The surface this binder covers on the tail assembly chaperone has two parts: exposed β-strand edges near the N-terminus, and a neighboring helical face where hydrophobic side chains lie among charged ones. The 86-residue minibinder pairs two of its strands with those edges and rests its remaining strand and its helices against the surrounding surface. All structures and outcomes here are computed rather than measured, so read every effect on binding as a prediction.

Target sequence: MMQFTQVDEDAYDVRVNLNTISRIGEAFDALVASGSADERDETLRNSFNGAYAKLTQPETEKVEESDSGLE

Starting binder: SILARIKRLTEKSTFFISEAPGGDALIRVNSFEGPLALLLAAKAPEVPSNPKAERRIERKIRRKLERKIKNGKNFEFDVDDVEVDN

Each step changes the parent, meaning the best binder so far.

Step 1 combines E19F, R28E and A44T. In the binder, E19 on strand 1 lies against target K54 and L55, R28 on strand 2 touches target V7 and salt-bridges D13, and A44 on helix 2 grazes target A27. Predicted affinity falls sharply. The complex cannot be modeled with confidence, so there are no contacts to explain the loss.

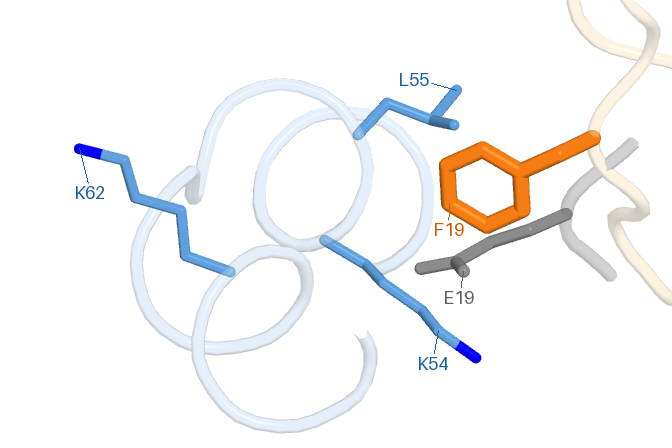
E19F near target K54, L55 and K62, with the old side chain gray, the new one orange and target residues blue. The close-ups each come from a single predicted structure, whose polar contacts are dashed; the description keeps to bonds found in a majority of the models.

Step 2 makes F32I and P35L in helix 2, where F32 only skims target D10 and P35 sits on target F4 and Y12. Predicted binding is improved, and this becomes the parent. Both new side chains meet target Y12, and L35 keeps the contact with F4. Aliphatic groups may fit this aromatic patch better, and removing proline may steady the helix.

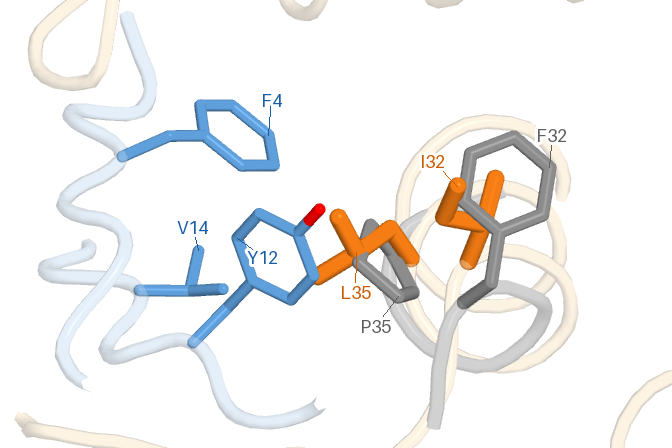
P35L and F32I beside target F4, Y12 and V14.

Step 3 tries I17A and V29F. I17 on strand 1 touches target F48, while V29 on strand 2 pairs its backbone with target Y12. The result is far inferior by the score. F29 adds packing against target Y12 and V14, but A17 cannot reach F48. Lost hydrophobic cover, crowding by the new ring, or both could be responsible.

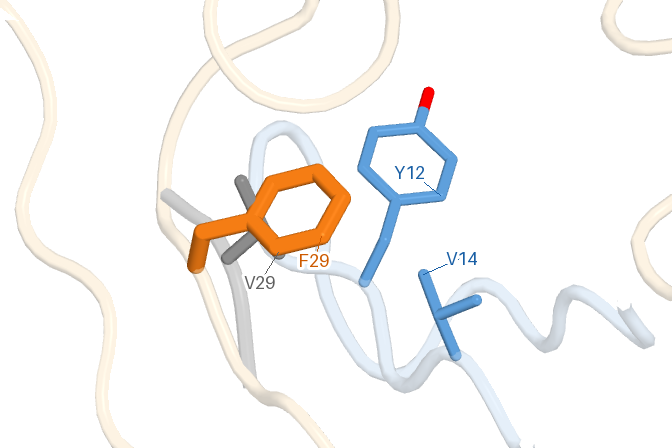
V29F with target Y12 and V14.

Step 4 brings E19P, D24S and L35I. E19 contacts target K54 and L55, L35 covers target F4 and Y12, and D24 on strand 2 runs along target R15 to N17, salt-bridging the arginine. Predicted binding is essentially unchanged, so the parent stays. P19 and I35 keep the same partners, and S24 hydrogen-bonds to target R15, perhaps offsetting the lost charge pair.

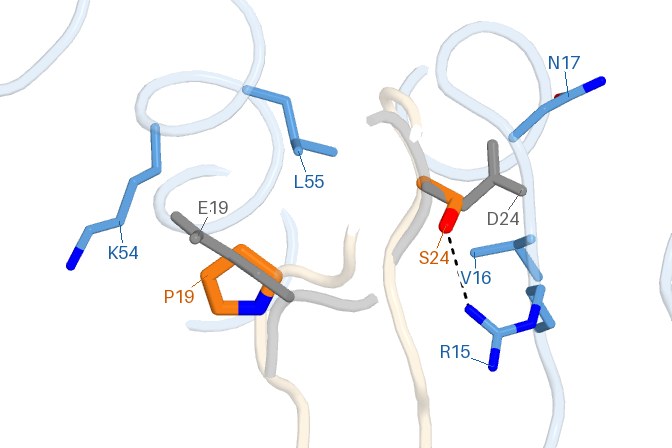
D24S and E19P with target R15, V16, N17, K54 and L55.

Step 5 pairs D24E, at that same salt bridge, with A25S, whose alanine touches target I21 and pairs with the V16 backbone. Predicted affinity hardly moves. E24 retains the bridge, and S25 keeps the backbone bond while losing target I21, suggesting that this small contact is dispensable.

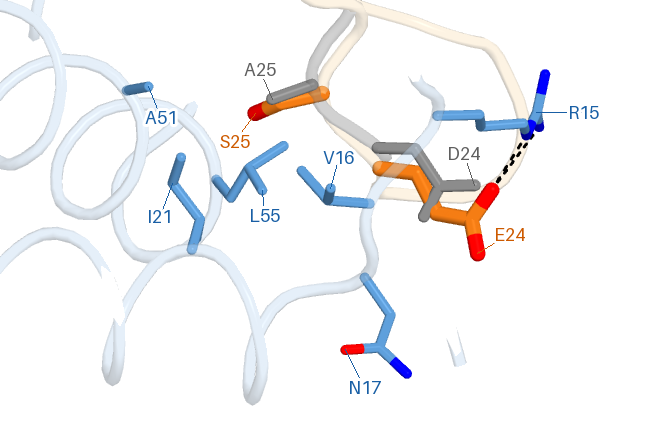
D24E and A25S near target R15, V16, N17 and I21.

Step 6 consists of I69M, K73Q and V79D. I69 in helix 3 brushes target Y12; in the loops, K73 packs and backbone-bonds with target Q6, and V79 just reaches target R23. Predicted binding is reduced. M69 gains packing on target Y12, and Q73 keeps only the backbone bond. D79 bridges to target R23, but binder D80 loses its own bridge there, so the new charge may merely displace an existing one.

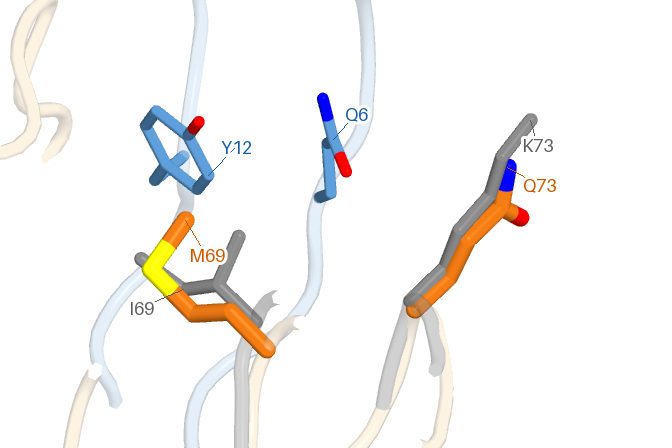
K73Q and I69M with target Q6 and Y12.

Step 7 introduces E11R, I27L and A41F. E11 in helix 1 bonds through its backbone to target R40, I27 on strand 2 pairs with target V14 and touches V16 and F48, and A41 in helix 2 rests on target I24. There is a large fall in predicted affinity. R11 and L27 keep those contacts, while F41 spreads over target I24, A27 and F28. Binder I6 and L38 lose their contacts on that patch, so the rigid ring may be pushing neighbors aside.

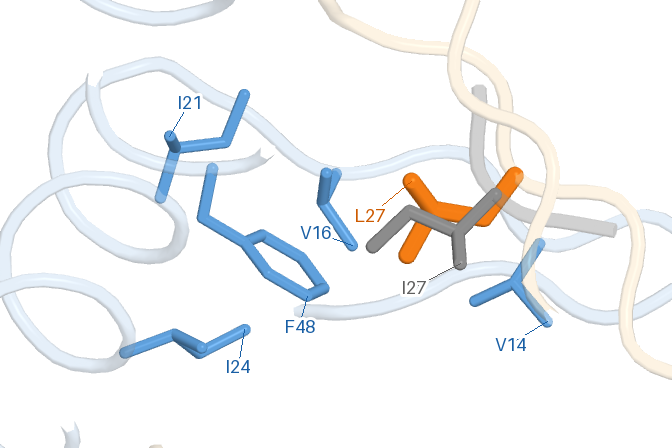
I27L among target V14, V16, I21, I24 and F48.

Step 8 tests L3I, E11K and R28E. L3 in helix 1 lies on target A30 and L31, E11 bonds to target R40, and R28 bridges to target D13. By the score, it is level with the parent. I3 also reaches target A27, K11 loses the bond, and E28 puts a negative charge beside target D13. That bridge seems expendable, though new hydrogen bonds elsewhere may compensate, and R28E alone is unlikely to explain step 1.

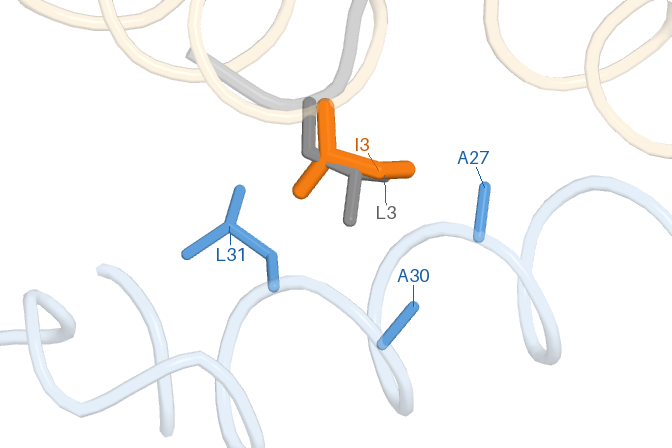
L3I against target A27, A30 and L31.

Step 9 makes E19K, facing target K54 and L55, and L26V, whose leucine on strand 2 lies across target D13 and R15. Predicted binding stays about the same. K19 retains only target L55, and V26 keeps both partners, so a shorter side chain appears sufficient at 26.

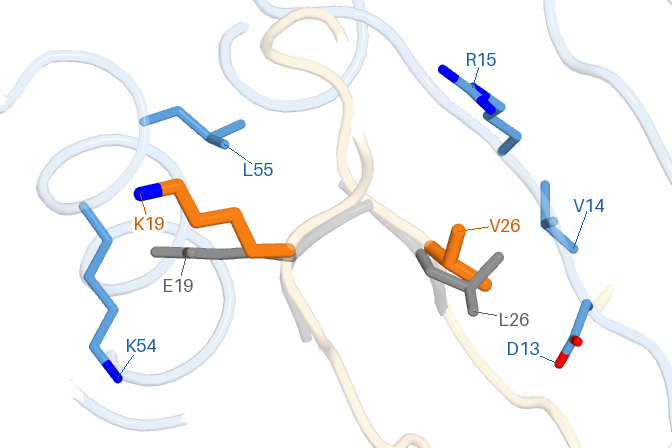
L26V and E19K with target D13, R15, K54 and L55.

Step 10 combines G23Q, L26A and K73F. Loop residue G23 barely meets target L55, L26 spans target D13 and R15, and K73 sits on target Q6. Predicted affinity holds steady. Q23 hydrogen-bonds to the target L55 backbone, A26 gives up its packing, and F73 preserves both interactions with Q6. Neither the leucine nor the lysine looks essential.

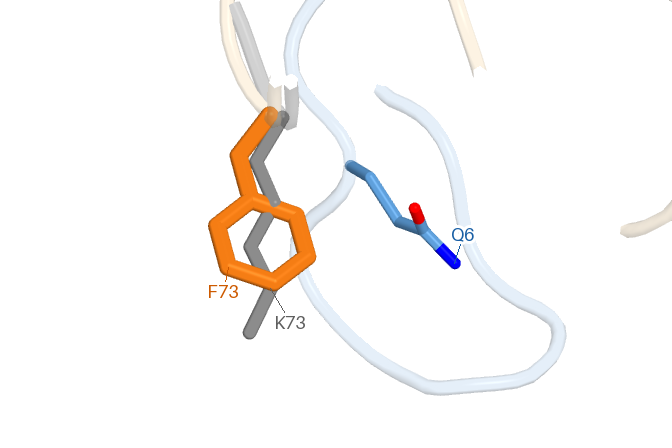
K73F beside target Q6.

Step 11 tries V29Y, A42Y and K73V. The old residues all make backbone hydrogen bonds, to target Y12, R23 and Q6 respectively. Predicted binding is greatly reduced. Those bonds survive, and Y42 in helix 2 adds contacts with target M2, T20 and R23, but binder A25, R28 and V73 lose packing. As in step 3, an aromatic at 29 may disturb the paired strand, although neither step isolates it.

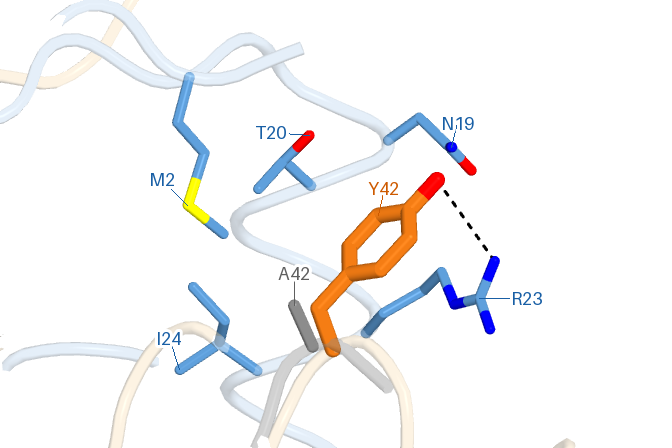
A42Y near target M2, T20 and R23.

Step 12 brings S31D, I69V and E76Y. Loop residue S31 skims target D10, I69 skims target Y12, and E76 on strand 3 touches target M1 and Q3. The score places this far below the parent. V69 and Y76 keep similar contacts, D31 has no stable partner, and binder L35, L38 and L39 each lose packing. Repulsion between D31 and target D10 might be shifting helix 2.

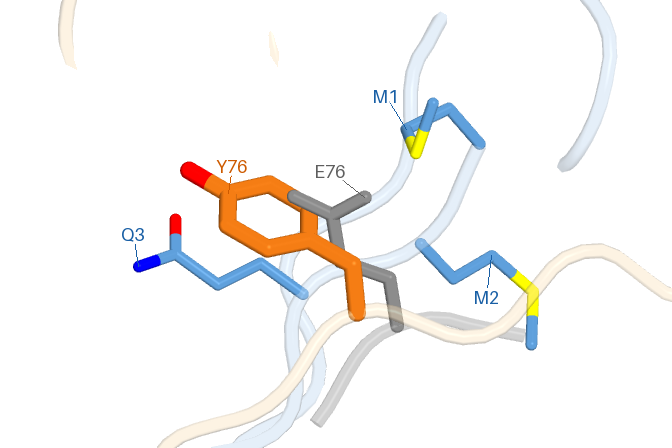
E76Y alongside target M1, M2 and Q3.

Step 13 makes L3A, E19K and A41N. All three face target helices: L3 at A30 and L31, E19 at K54 and L55, and A41 at I24. Predicted affinity falls. A3 loses its packing, and N41 hydrogen-bonds to the target I24 backbone. Since E19K is tolerated in step 9, the likelier costs are the shortened side chain at 3 and a polar amide on a hydrophobic patch.

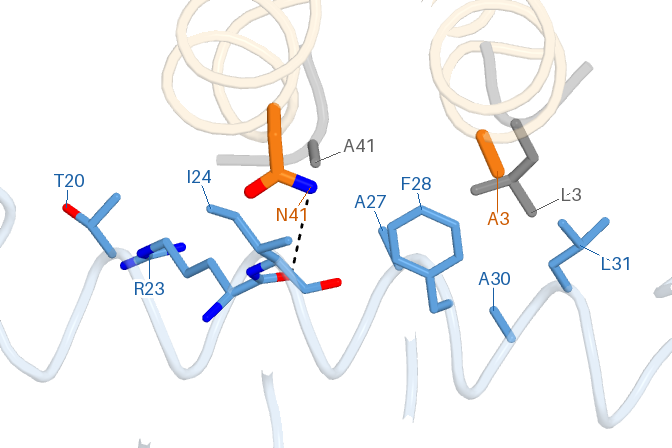
A41N and L3A with target I24, A27, F28, A30 and L31.

Step 14 pairs E11L with F77L. E11 has its backbone bond to target R40, while F77 on strand 3 pairs with target M2 and leans on F4. No real change in predicted binding follows. L11 loses the bond, and L77 does both jobs of the phenylalanine, so a ring seems unnecessary there.

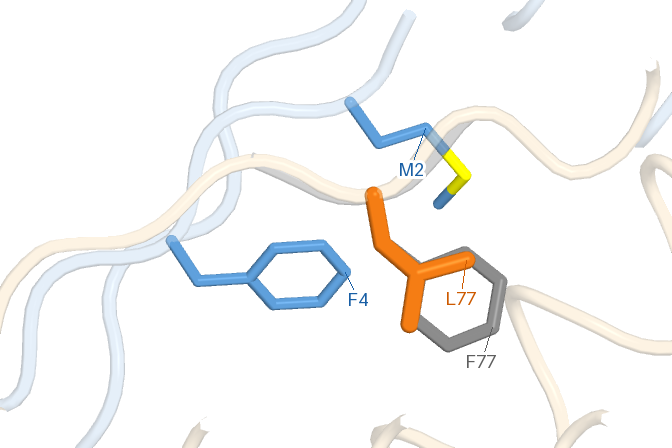
F77L next to target M2 and F4.

Step 15 introduces G23K, I27V and P45K. G23 grazes target L55, I27 packs against target V16 and F48, and P45 in helix 2 grazes target R23. This design is superior by the score and becomes the parent. K23 touches target L18, V27 keeps its strand pairing and the F48 contact, and K45 forms a salt bridge with target E26. Trading a helical proline for a charge pair is a plausible benefit, but the three changes share the credit.

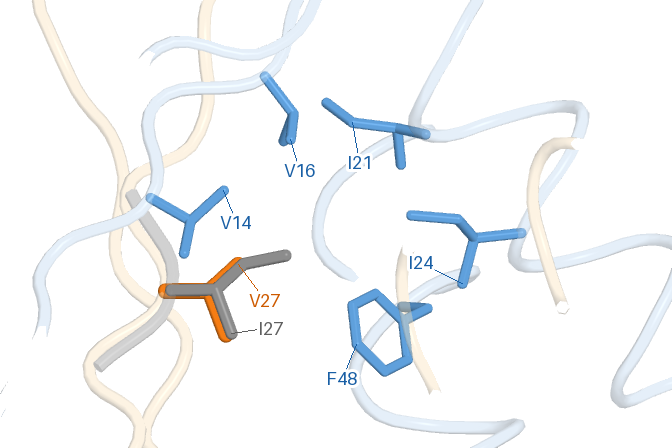
I27V among target V14, V16, I21, I24 and F48.

Step 16 tests I6L, S13N and I17L. I6 in helix 1 touches target F28, the loop backbone at S13 bonds to target R40, and I17 covers target F48. Predicted binding is reduced. Both leucines keep their aromatic partners, but N13 has no lasting contact and binder E19 leaves target L55. The lost loop bond or altered side-chain branching could account for it.

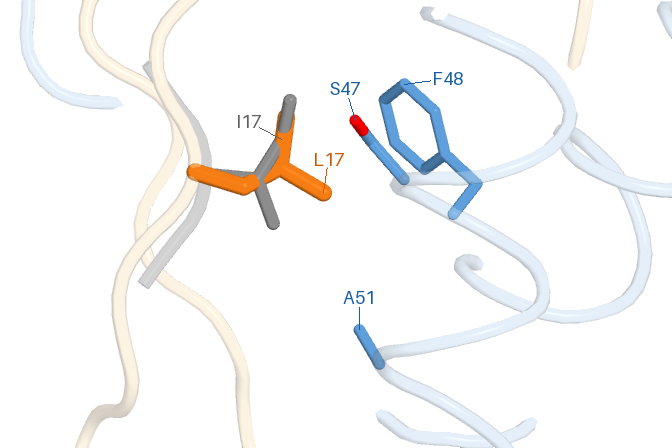
I17L with target S47, F48 and A51.

Step 17 combines E19L, V29A and A41L. In this parent, E19 touches target L55, V29 pairs with target Y12, and A41 rests on target I24. Predicted affinity rises, and all three changes carry forward. L19 covers target A51, K54 and L55, A29 keeps the backbone bond, and L41 spans target I24, A27 and F28. Broader hydrophobic cover probably helps. Phenylalanine reaches the same patch in step 7, so shape may matter at 41 as well as reach.

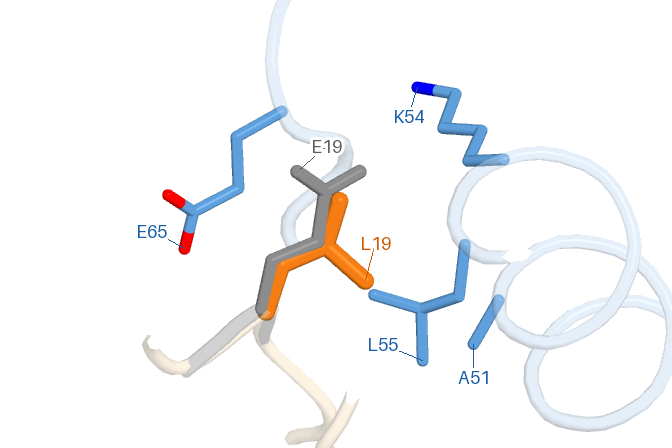
E19L against target A51, K54 and L55.

Step 18 makes D24E, K43W and D78L. D24 bridges to target R15, K43 in helix 2 brushes target R23, and loop residue D78 touches target M1. The variant is inferior by the score. E24 and L78 keep those partners, W43 finds no steady one, and the binder loses the P21 bond to target R15 and the D80 bridge to target R23. D24E is tolerated in step 5, which points tentatively to the other two changes.

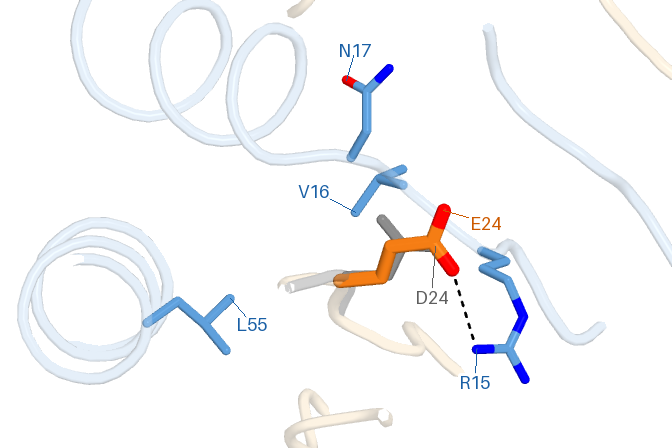
D24E near target R15, V16 and N17.

Step 19 tries A25M and L39D. A25 touches target I21, and L39 in helix 2 packs against target M2 and F4. Predicted affinity falls steeply. M25 extends to target F48 and A51, but D39 scarcely contacts M2, and binder K73 loses its pairing with target Q6. Placing a carboxylate on a hydrophobic patch probably costs more than any gain from methionine.

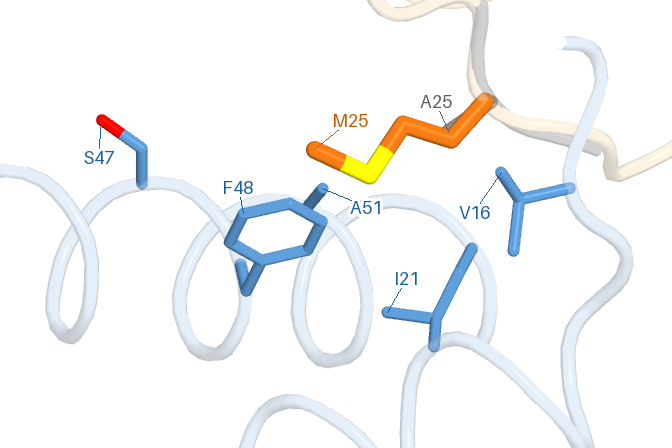
A25M among target V16, I21, F48 and A51.

The best design is the one from step 17, carrying E19L, G23K, I27V, V29A, F32I, P35L, A41L and P45K. Its predicted binding is greatly improved over the start, and its interface is modeled with confidence.

Final binder: SILARIKRLTEKSTFFISLAPGKDALVRANSIEGLLALLLLAKAKEVPSNPKAERRIERKIRRKLERKIKNGKNFEFDVDDVEVDN

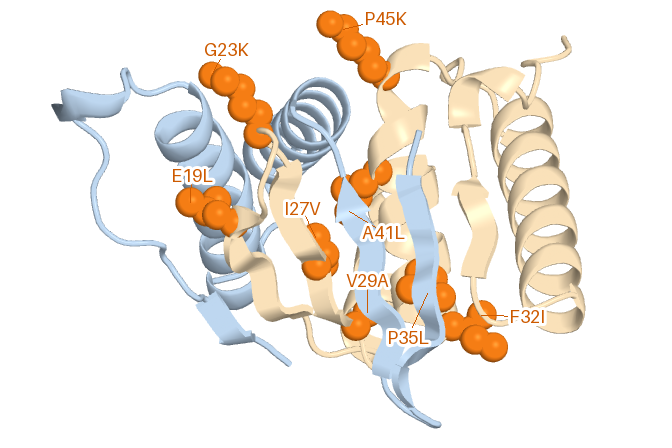
The final complex, with the target pale blue, the binder pale orange and side chains that differ from the start as orange spheres.

For this target, the predictions favor backbone pairing along both strand edges: binder 25, 27 and 29 with target V16, V14 and Y12, and binder 73, 75 and 77 with target Q6, F4 and M2. Around that frame they favor medium aliphatic side chains. These are leucine or isoleucine at 35 and leucine at 39 over target F4, leucine at 41 over target I24, A27 and F28, isoleucine at 17 and valine at 27 on target F48, leucine at 19 by target L55, and leucine or isoleucine at 3 by target L31.

Complementary charges suit the rim, with binder K7 facing target D38 and D41, K45 facing target E26, and E46 and D80 facing target R23. Binder positions 24, 26 and 28 appear more forgiving.

The predictions argue against aromatics at binder 29 or 41, acids at 31 or 39, a polar side chain at 41, and trimming 3 or 17 to alanine, though each of these is inferred from changes made in groups. A bigger side chain that adds contacts can still come with weaker predicted binding, so check what the rest of the interface gives up to accommodate it.